The target, a bacterial prephenate dehydratase: MSSPPAELAQLTAIHTLGPTGTNCEAAARHYAASRGLSVEIVLHRTLEEGMARVLDDPRSALLGCVVYPDLHGLVFPYLDRMVLADQFLFDTFPMLLAAREPGVRPTRVASHPAPRALVPAGVEVVLATSNAAAARSCAAGEVDGCITTRPAAEANGLAILVDHGPVPMGFTIHAHRALARRAA

The starting nanobody: DVQLVESGGGLVQPGGSLRLSCAASGRGFSKMLFGWFRQAPGKAREFVVAIDSKGLTVDAVSLEGRFTISRDNAKNTVYLQINSLRPEDTAVYYCASVYEFFFESIDDERSYQYWGQGTLVTVSS

Here is the predicted structure of the unmutated complex.
């Protein structure tokens, strides 16, 4: 595939989905650093809000995620002005199944909604407000397992039952056609 | 593109009950997590309760189970049942939603993508 256009070095902003601390923000900062871009990362409640800003600023781009609902709605209405100028994989935060003791088979597992599919089949899922809260619930004995992050598991003295590792996720860069035209 | 409209607020006496509704329009209702937040006069907005796309719920521990959330996917509506109302429950109640794969903390208002305008609940003595 062709290299990203040299004109992407002229970007001054990348807009993406917030809030601070999300995978989209981390992916945007990674992309900027890996390409040597000097940009502001601007966070929005939705990618649609971000695209509205990008459409009005030719020196900005939108960072999208391949699992964003209705991502096609950010593409097709703007084909005359915008192009998918780049794409990349970025590892999202790793997920663990953890418990108070090694070698147990948990029957009630606390999980945030996003990784809850990692809970073993046939096991009761208890909703946690965050990955950190899931680990605390497990440590407190409210459940006997949790889906959580390594720092949260370690902070709570939990044993790791399964390390699912980082989950690569696809991210997209949508830029103005005038800016991106030279890549081919 | 998602719009949320709350209703069902009003004046109630201590010990009473209310049921709030949040009608959602737009796409994606069945894939969203919904939360209720409230803001008492002069205070920060605070988390009350949430329901995920699979019907699992979590509430703020300080509310002692007096707040029950439910959802009706056929009607694209989320409900908040408030029981044993106390004067300190007086607040504007907001419905909020987010696609489950794009947020970190259910109890952090910054995680939510869409918000209603709120409905006022007043508990008077």
């Amino acid at each position: 595939m062709s290299s990203p256009p040299a004109e992407l070095a002229q970007l001054t902003a990348i807009h993406t989905l917030g809030p601070t601390g999300t995978n989209c923000e981390a992916a945007a900062r990674h992309y900027a650093a890996s390409r040597g871009l000097s940009v502001e990362i601007v966070l929005h409640r939705t990618l649609e809000e971000g695209m509205a800003r990008v459409l009005d600023d030719p020196r900005s781009a939108l960072l999208g995620c391949v699992v964003y609902p209705d991502l096609h709605g950010l593409v097709f209405p703007y084909l005359d002005r915008m192009v998918l100028a780049d794409q990349f994989l970025f590892d999202t935060f790793p997920m663990l199944l953890a418990a108070r003791e090694p070698g147990v088979r948990p029957t009630r597992v606390a999980s945030h909604p996003a990784p809850r599919a990692l809970v073993p089949a046939g096991v009761e899922v208890v909703l946690a407000t965050s990955n950190a809260a899931a680990a605390r619930s497990c440590a407190a004995g409210e459940v006997d397992g949790c889906i959580t992050t390594r720092p949260a598991a370690e902070a709570n003295g939990l044993a790791i039952l399964v390390d699912h590792g980082p989950v690569p996720m696809g991210f997209t860069i949508h830029a103005h056609r005038a800016l991106a035209r030279r890549a081919a | 593109d998602v719009q949320l409209v709350e209703s069902g607020g009003g004046l109630v006496q201590p010990g009473g009950s209310l049921r709030l509704s949040c009608a959602a329009s737009g796409r994606g209702f069945s894939k969203m997590l919904f939360g209720w937040f409230r803001q008492a006069p002069g205070k920060a907005r605070e988390f009350v309760v949430a329901i995920d796309s699979k019907g699992l719920t979590v509430d703020a521990v300080s509310l002692e189970g007096r707040f029950t959330i439910s959802r009706d996917n056929a009607k694209n509506t989320v409900y908040l049942q408030i029981n044993s109302l106390r004067p300190e429950d007086t607040a504007v109640y907001y419905c909020a939603s987010v696609y489950e794969f794009f947020f970190e903390s259910i109890d952090d208002e910054r995680s939510y993508q869409y918000w209603g305008q709120g409905t006022l609940v007043t508990v008077s003595s």

The site on the target included a largely hydrophobic patch around Leu17, Cys65, Val67 and Tyr68, a stretch from His112 to Arg116, a strand and loop from Val125 to Ser130, and the polar pair Arg45 and Thr46. The nanobody approached it mainly through CDR3 and CDR2. Numbering is sequential along each chain, not by an antibody scheme, and all changes were in the nanobody. Nothing was measured experimentally; the structures and binding effects alike were computational predictions. Each mutant was built on and compared with the reference, the best design up to that point.

The first mutant had valine in place of Glu100 and aspartate in place of both Ser105 and Arg110, all in CDR3. Predicted affinity was essentially unchanged, so the starting design remained the reference. Val100 lay against target Ala114, giving up glutamate's contact with target Pro113 and its salt bridge to Arg116. The aspartates drew closer to target Ser130 and Pro19, which may have compensated.

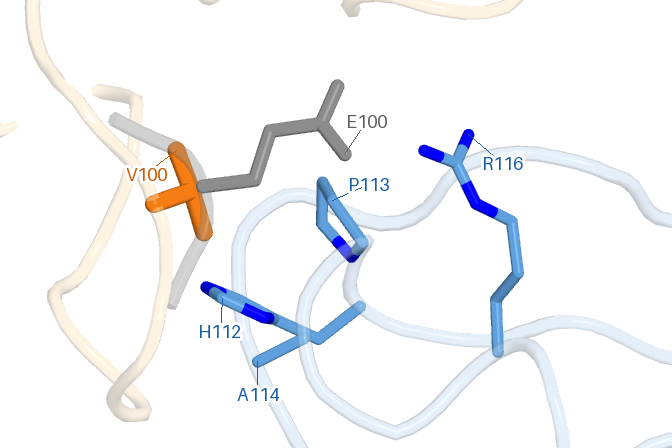
Valine (orange) in place of Glu100 (gray), with target Pro113, Ala114 and Arg116 in blue. In every panel, a dashed line is a polar contact in that particular model; the discussion ignores those that don't recur across predictions.

Methionine in place of Gln113, late in CDR3, gave a predicted gain and became the reference. Glutamine had only grazed the target, whereas methionine rested on target Leu17 and Thr46 and made a backbone hydrogen bond to Arg45. A flexible, nonpolar side chain probably suited the leucine surface better than an amide did.

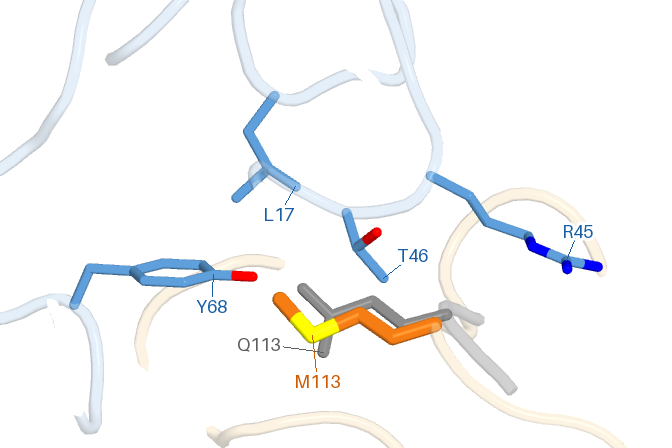
Methionine in place of Gln113, beside target Leu17, Arg45, Thr46 and Tyr68.

Tyrosine in place of Phe102, with asparagine in place of Ser105, was predicted to be tolerated but was not kept. Phe102 had sat against target Leu17, Cys65, Val67 and Tyr68; tyrosine found no lasting contact, perhaps because its hydroxyl was costly to bury. The neighbouring Phe101 picked up target Tyr68 and Pro69, possibly covering the loss.

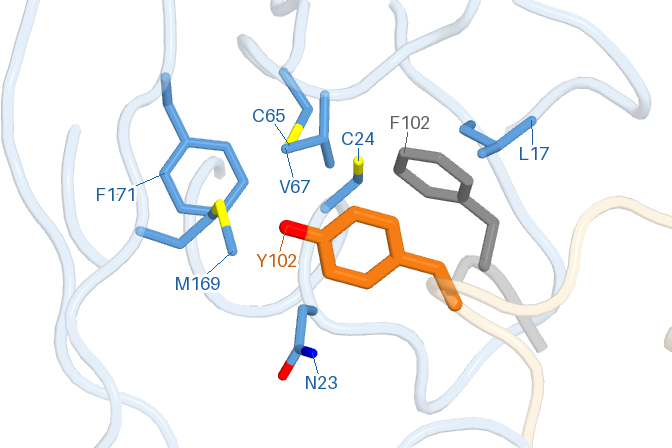
Tyrosine in place of Phe102, with target Leu17, Cys24, Cys65 and Val67.

With tyrosine in place of Phe101 and methionine in place of Tyr114, both in CDR3, predicted affinity fell sharply. Tyr101 reached target Val67 and Met169, where phenylalanine had only brushed Ala114, but Met114 largely let go of target Thr46. Either the added hydroxyl or the missing ring could have been responsible.

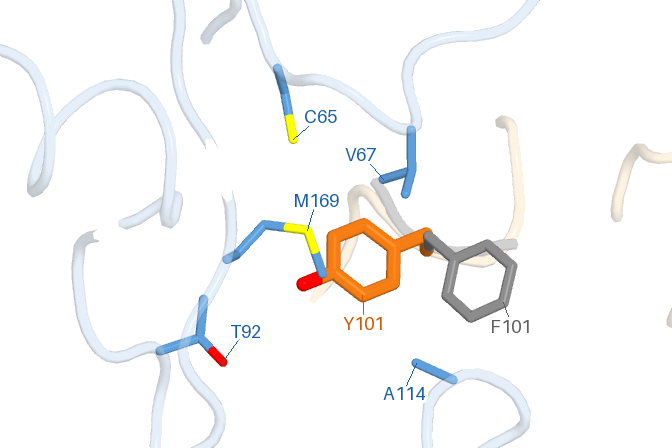
Tyrosine in place of Phe101, near target Cys65, Val67 and Met169.

Proline in place of Glu100, valine in place of Phe103 and aspartate in place of Ser105 were together predicted to stabilize the complex, and all were carried forward. Pro100 stayed against target Pro113 without the salt bridge to Arg116. Val103 kept the backbone hydrogen bond to target His112 but shed the ring's contacts with His112 and Pro113, while Asp105 remained peripheral. The contacts did not explain the gain, though proline may have stiffened CDR3 in a useful shape.

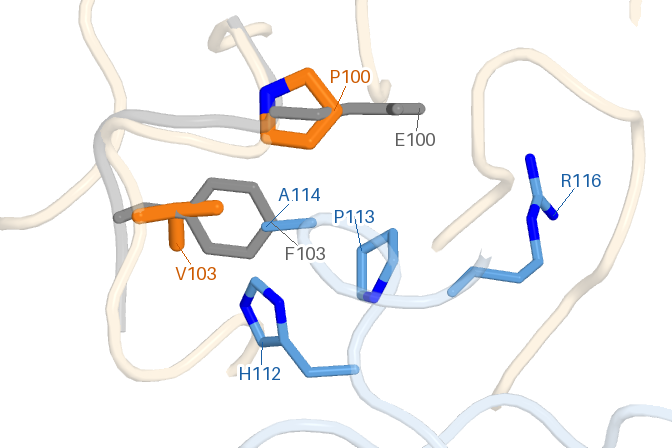
Proline and valine in place of Glu100 and Phe103, with target His112, Pro113 and Arg116.

Leucine in place of Val58 in CDR2, with phenylalanine in place of Met113, brought a predicted loss. Both kept their old partners, with leucine adding target Ala128 and phenylalanine adding target Tyr68. Elsewhere, nanobody Arg27 and Asp52 eased away from target Asp70 and Pro113, so the extra bulk may have shifted the fit.

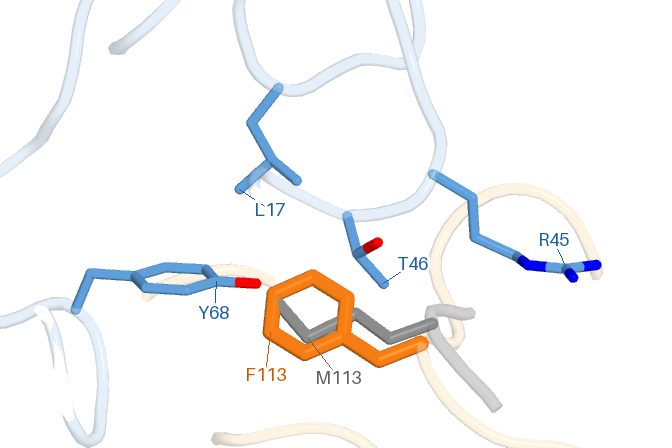
Phenylalanine in place of Met113, beside target Leu17, Thr46 and Tyr68.

The next mutant had isoleucine in place of Pro100, asparagine in place of Ser111 and arginine in place of Met113, and was predicted to be severely damaging. Ile100 still met target Pro113, and Asn111 settled on target Pro19. Arg113 formed a salt bridge to target Glu48 and a hydrogen bond to Tyr68 but left Leu17, while framework Trp115 lost target Arg45. The new polar bonds apparently could not repay the lost hydrophobic contact or loop rigidity.

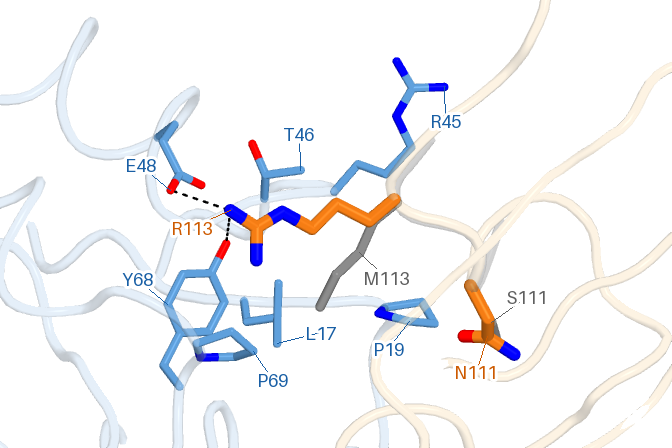
Arginine and asparagine in place of Met113 and Ser111, with target Leu17, Pro19, Glu48 and Tyr68.

Proline in place of Asp52 in CDR2, tyrosine in place of Phe101 and serine in place of Phe102 produced a large predicted loss. The mutant could not be placed reliably on the target, so its contacts were unknown. It had given up the aspartate that paired with target Arg116 and the ring that covered much of the hydrophobic patch, both plausible causes.

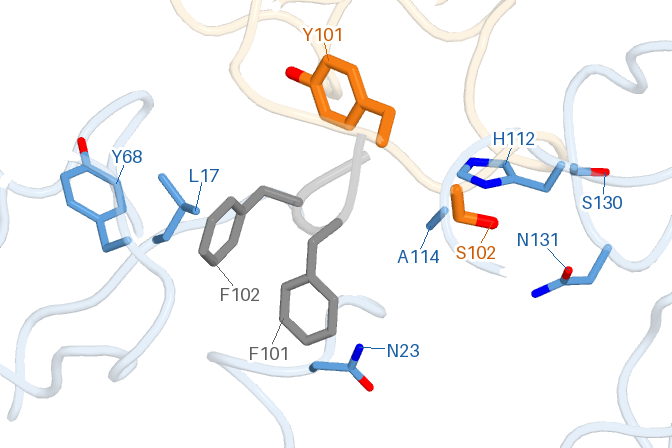
Tyrosine and serine in place of Phe101 and Phe102, overlaid on the reference pose near target Leu17, Tyr68 and His112.

Aspartate in place of Lys54, in CDR2, left predicted affinity about level and was not adopted. Lysine had lain against target Arg116, and aspartate added a salt bridge to it. With nanobody Asp52 already paired to that arginine, another acid may have had little to offer.

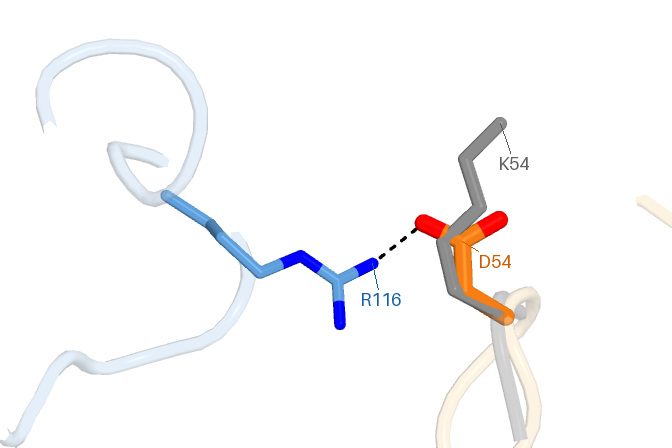
Aspartate in place of Lys54, beside target Arg116.

Serine in place of both Asp105 and Arg110 was predicted to be advantageous, and this mutant became the reference. Neither serine did much directly: Ser105 skimmed target Thr129 and Ser130 as aspartate had, and Ser110 loosened the contact with target Pro19. The benefit may have been indirect, since nanobody Glu104 gained a hydrogen bond to target Asn131, and nanobody Leu33 and Asp107 closed onto target Pro113 and Thr129.

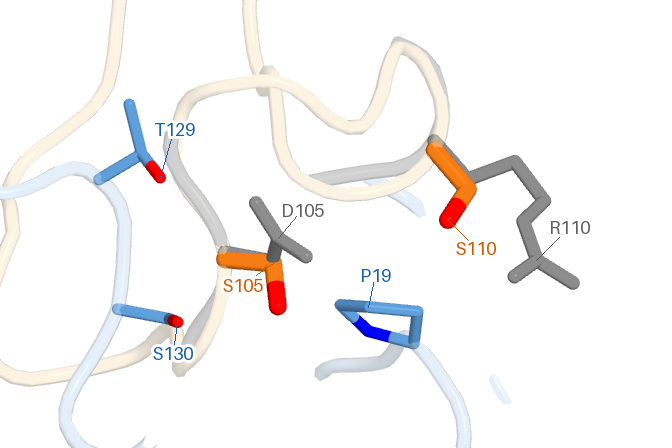
Serines in place of Asp105 and Arg110, with target Pro19, Thr129 and Ser130.

With histidine in place of Tyr99 and leucine in place of Tyr114, at opposite ends of CDR3, predicted affinity fell steeply. Histidine preserved the contact with target Pro69, but leucine failed to hold target Thr46. Nanobody Glu104 also lost hydrogen bonds to target His112 and Asn131, suggesting a disturbance across the loop.

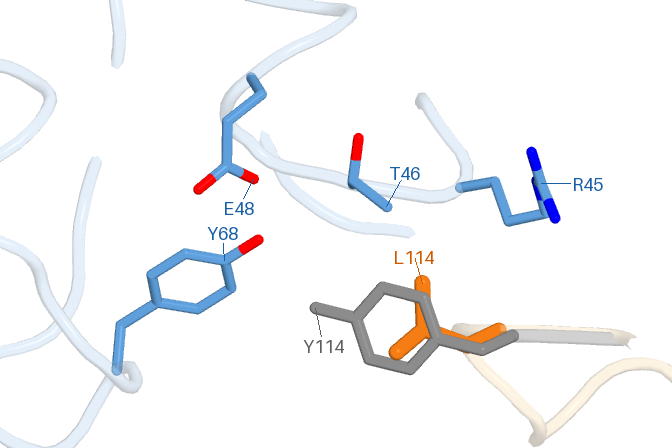
Leucine in place of Tyr114, with target Arg45, Thr46 and Glu48.

Tryptophan in place of Leu56 in CDR2, with asparagine in place of Ser105 and methionine in place of Ile106, was predicted to destabilize the complex greatly. Trp56 kept target Leu127 but traded Val125 for Arg116. Met106 retained the backbone pairing with target Thr129 and added Leu127, while Asn105 met target Ser130. The hydrogen bond from nanobody Glu104 to target Asn131 disappeared, so the larger side chains may have strained the fit.

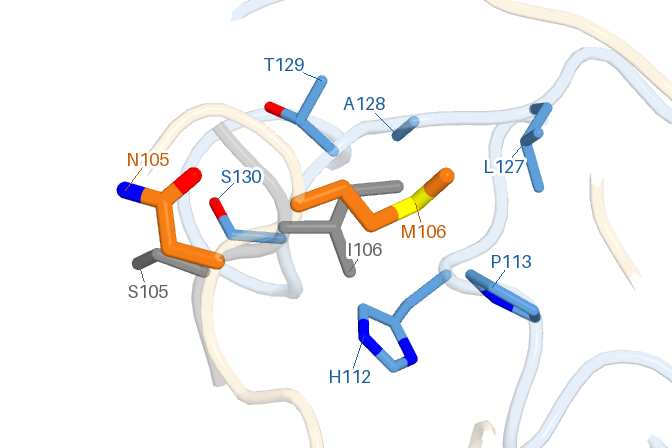
Methionine and asparagine in place of Ile106 and Ser105, along target Leu127 to Ser130.

Asparagine in place of Leu33 in CDR1, threonine in place of Lys54 and isoleucine in place of Val58 led to a heavy predicted loss. All kept their partners, and Ile58 added target Ala128. However, a polar amide now faced target Pro113, nanobody Glu104 lost its bond to target Asn131, and nanobody Met113 slipped off target Thr46. Any of these might have contributed.

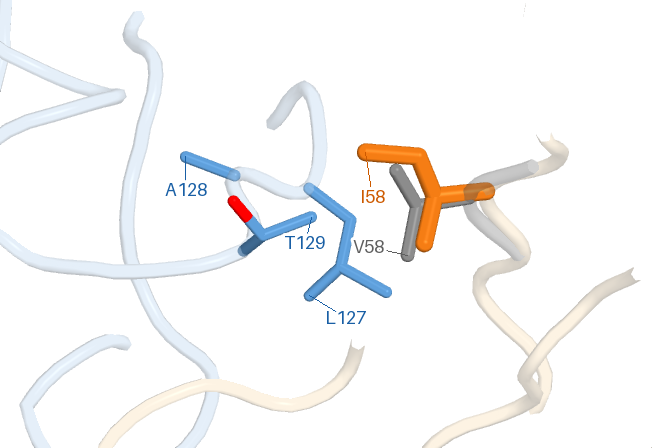
Isoleucine in place of Val58, with target Leu127, Ala128 and Thr129.

Serine in place of Leu33 and glycine in place of Ser105 were predicted to be highly damaging. Ser33 no longer held target Pro113, and nanobody Met113 again left target Thr46. Glycine made as little contact as serine had, but may have left CDR3 too flexible.

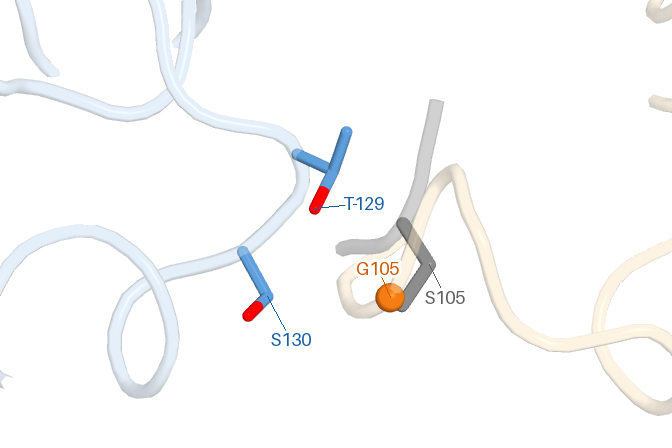
Glycine in place of Ser105, near target Thr129 and Ser130.

For methionine in place of Ser111 with serine in place of Tyr114, the result was a predicted loss. Met111 leaned on target Pro19, which serine had scarcely reached, but neither Ser114 nor its neighbour Met113 stayed on target Thr46. The tyrosine ring may have supported this whole end of CDR3.

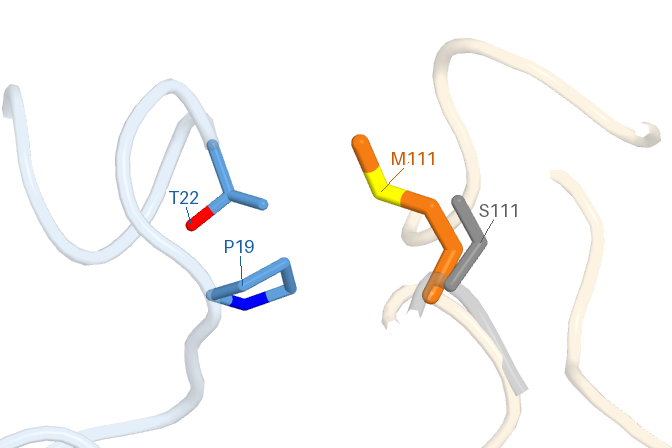
Methionine in place of Ser111, with target Pro19 and Thr22.

With isoleucine in place of Ser111 as the only change, predicted affinity fell. Isoleucine made fuller contact with target Pro19, and nanobody Asp52 regained target Pro113, so the contacts offered no explanation. A branched, nonpolar residue may have suited the loop's shape poorly.

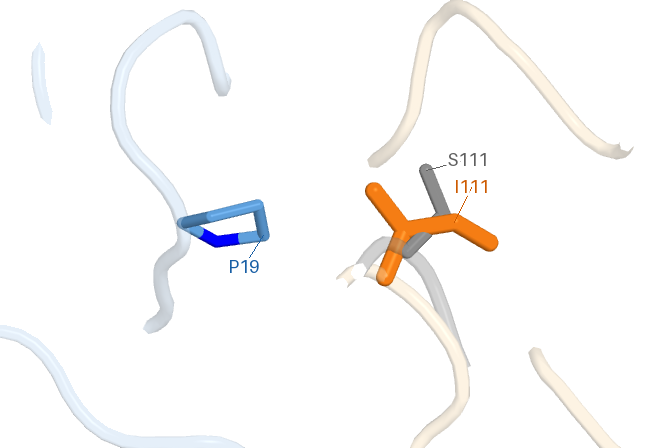
Isoleucine in place of Ser111, beside target Pro19.

Arginine in place of Tyr99 and leucine in place of Phe102 were predicted to destabilize the complex severely. Arg99 kept target Pro69 and added a hydrogen bond to the backbone of Val67. Leu102 held target Leu17 and Tyr68 but lost Cys24, Cys65, Val67 and Pro69, probably leaving the patch underfilled. Nanobody Met113 and Tyr114 also parted from target Leu17 and Thr46.

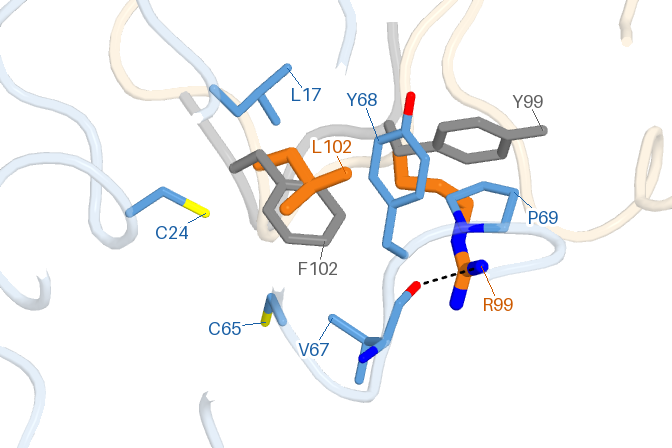
Leucine and arginine in place of Phe102 and Tyr99, with target Leu17, Cys65, Val67 and Pro69.

The best design overall carried Pro100, Val103, Ser110 and Met113, with position 105 back at its original serine, and showed a large predicted gain over the start, with a confidently modelled interface.

Its sequence: DVQLVESGGGLVQPGGSLRLSCAASGRGFSKMLFGWFRQAPGKAREFVVAIDSKGLTVDAVSLEGRFTISRDNAKNTVYLQINSLRPEDTAVYYCASVYPFFVESIDDESSYMYWGQGTLVTVSS

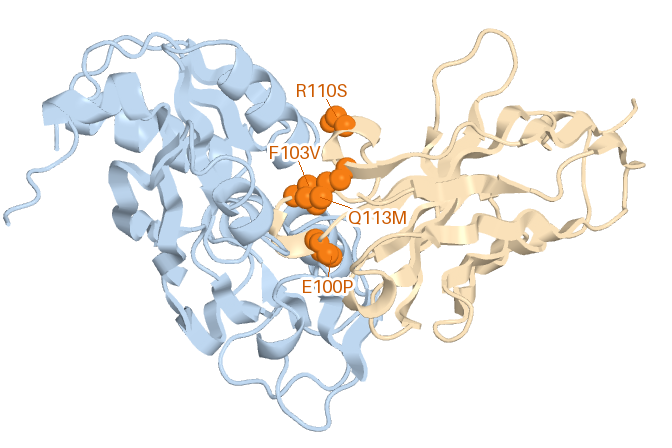
The final complex, with the target pale blue, the nanobody pale orange and side chains differing from the start as orange spheres.

For this target, the predictions favored a CDR3 that covered the hydrophobic patch, with Phe102 spanning it, Phe101 on target Val67 and Met169, flexible Met113 on target Leu17, and aromatic Tyr114 on target Thr46. Of the retained changes, only Met113 was shown to help on its own. Nonpolar Leu33, Pro100 and Ile106 surrounded target Pro113, while the modest aliphatic side chains of Leu56 and Val58 lay on target Leu127. The favored polar links ran from nanobody Arg27 to target Asp70, Asp52 to target Arg116, Glu104 to target Asn131, and the CDR3 backbone to target His112 and Thr129, with small serines at nanobody positions 105, 110 and 111.

The predictions argued against enlarging nanobody Ser111 or Val58, replacing Tyr114, removing the ring at 102 or making Leu33 polar, although most of that evidence came from combined changes. Extra bulk or another salt bridge was no dependable route to a predicted gain, especially when existing contacts were displaced.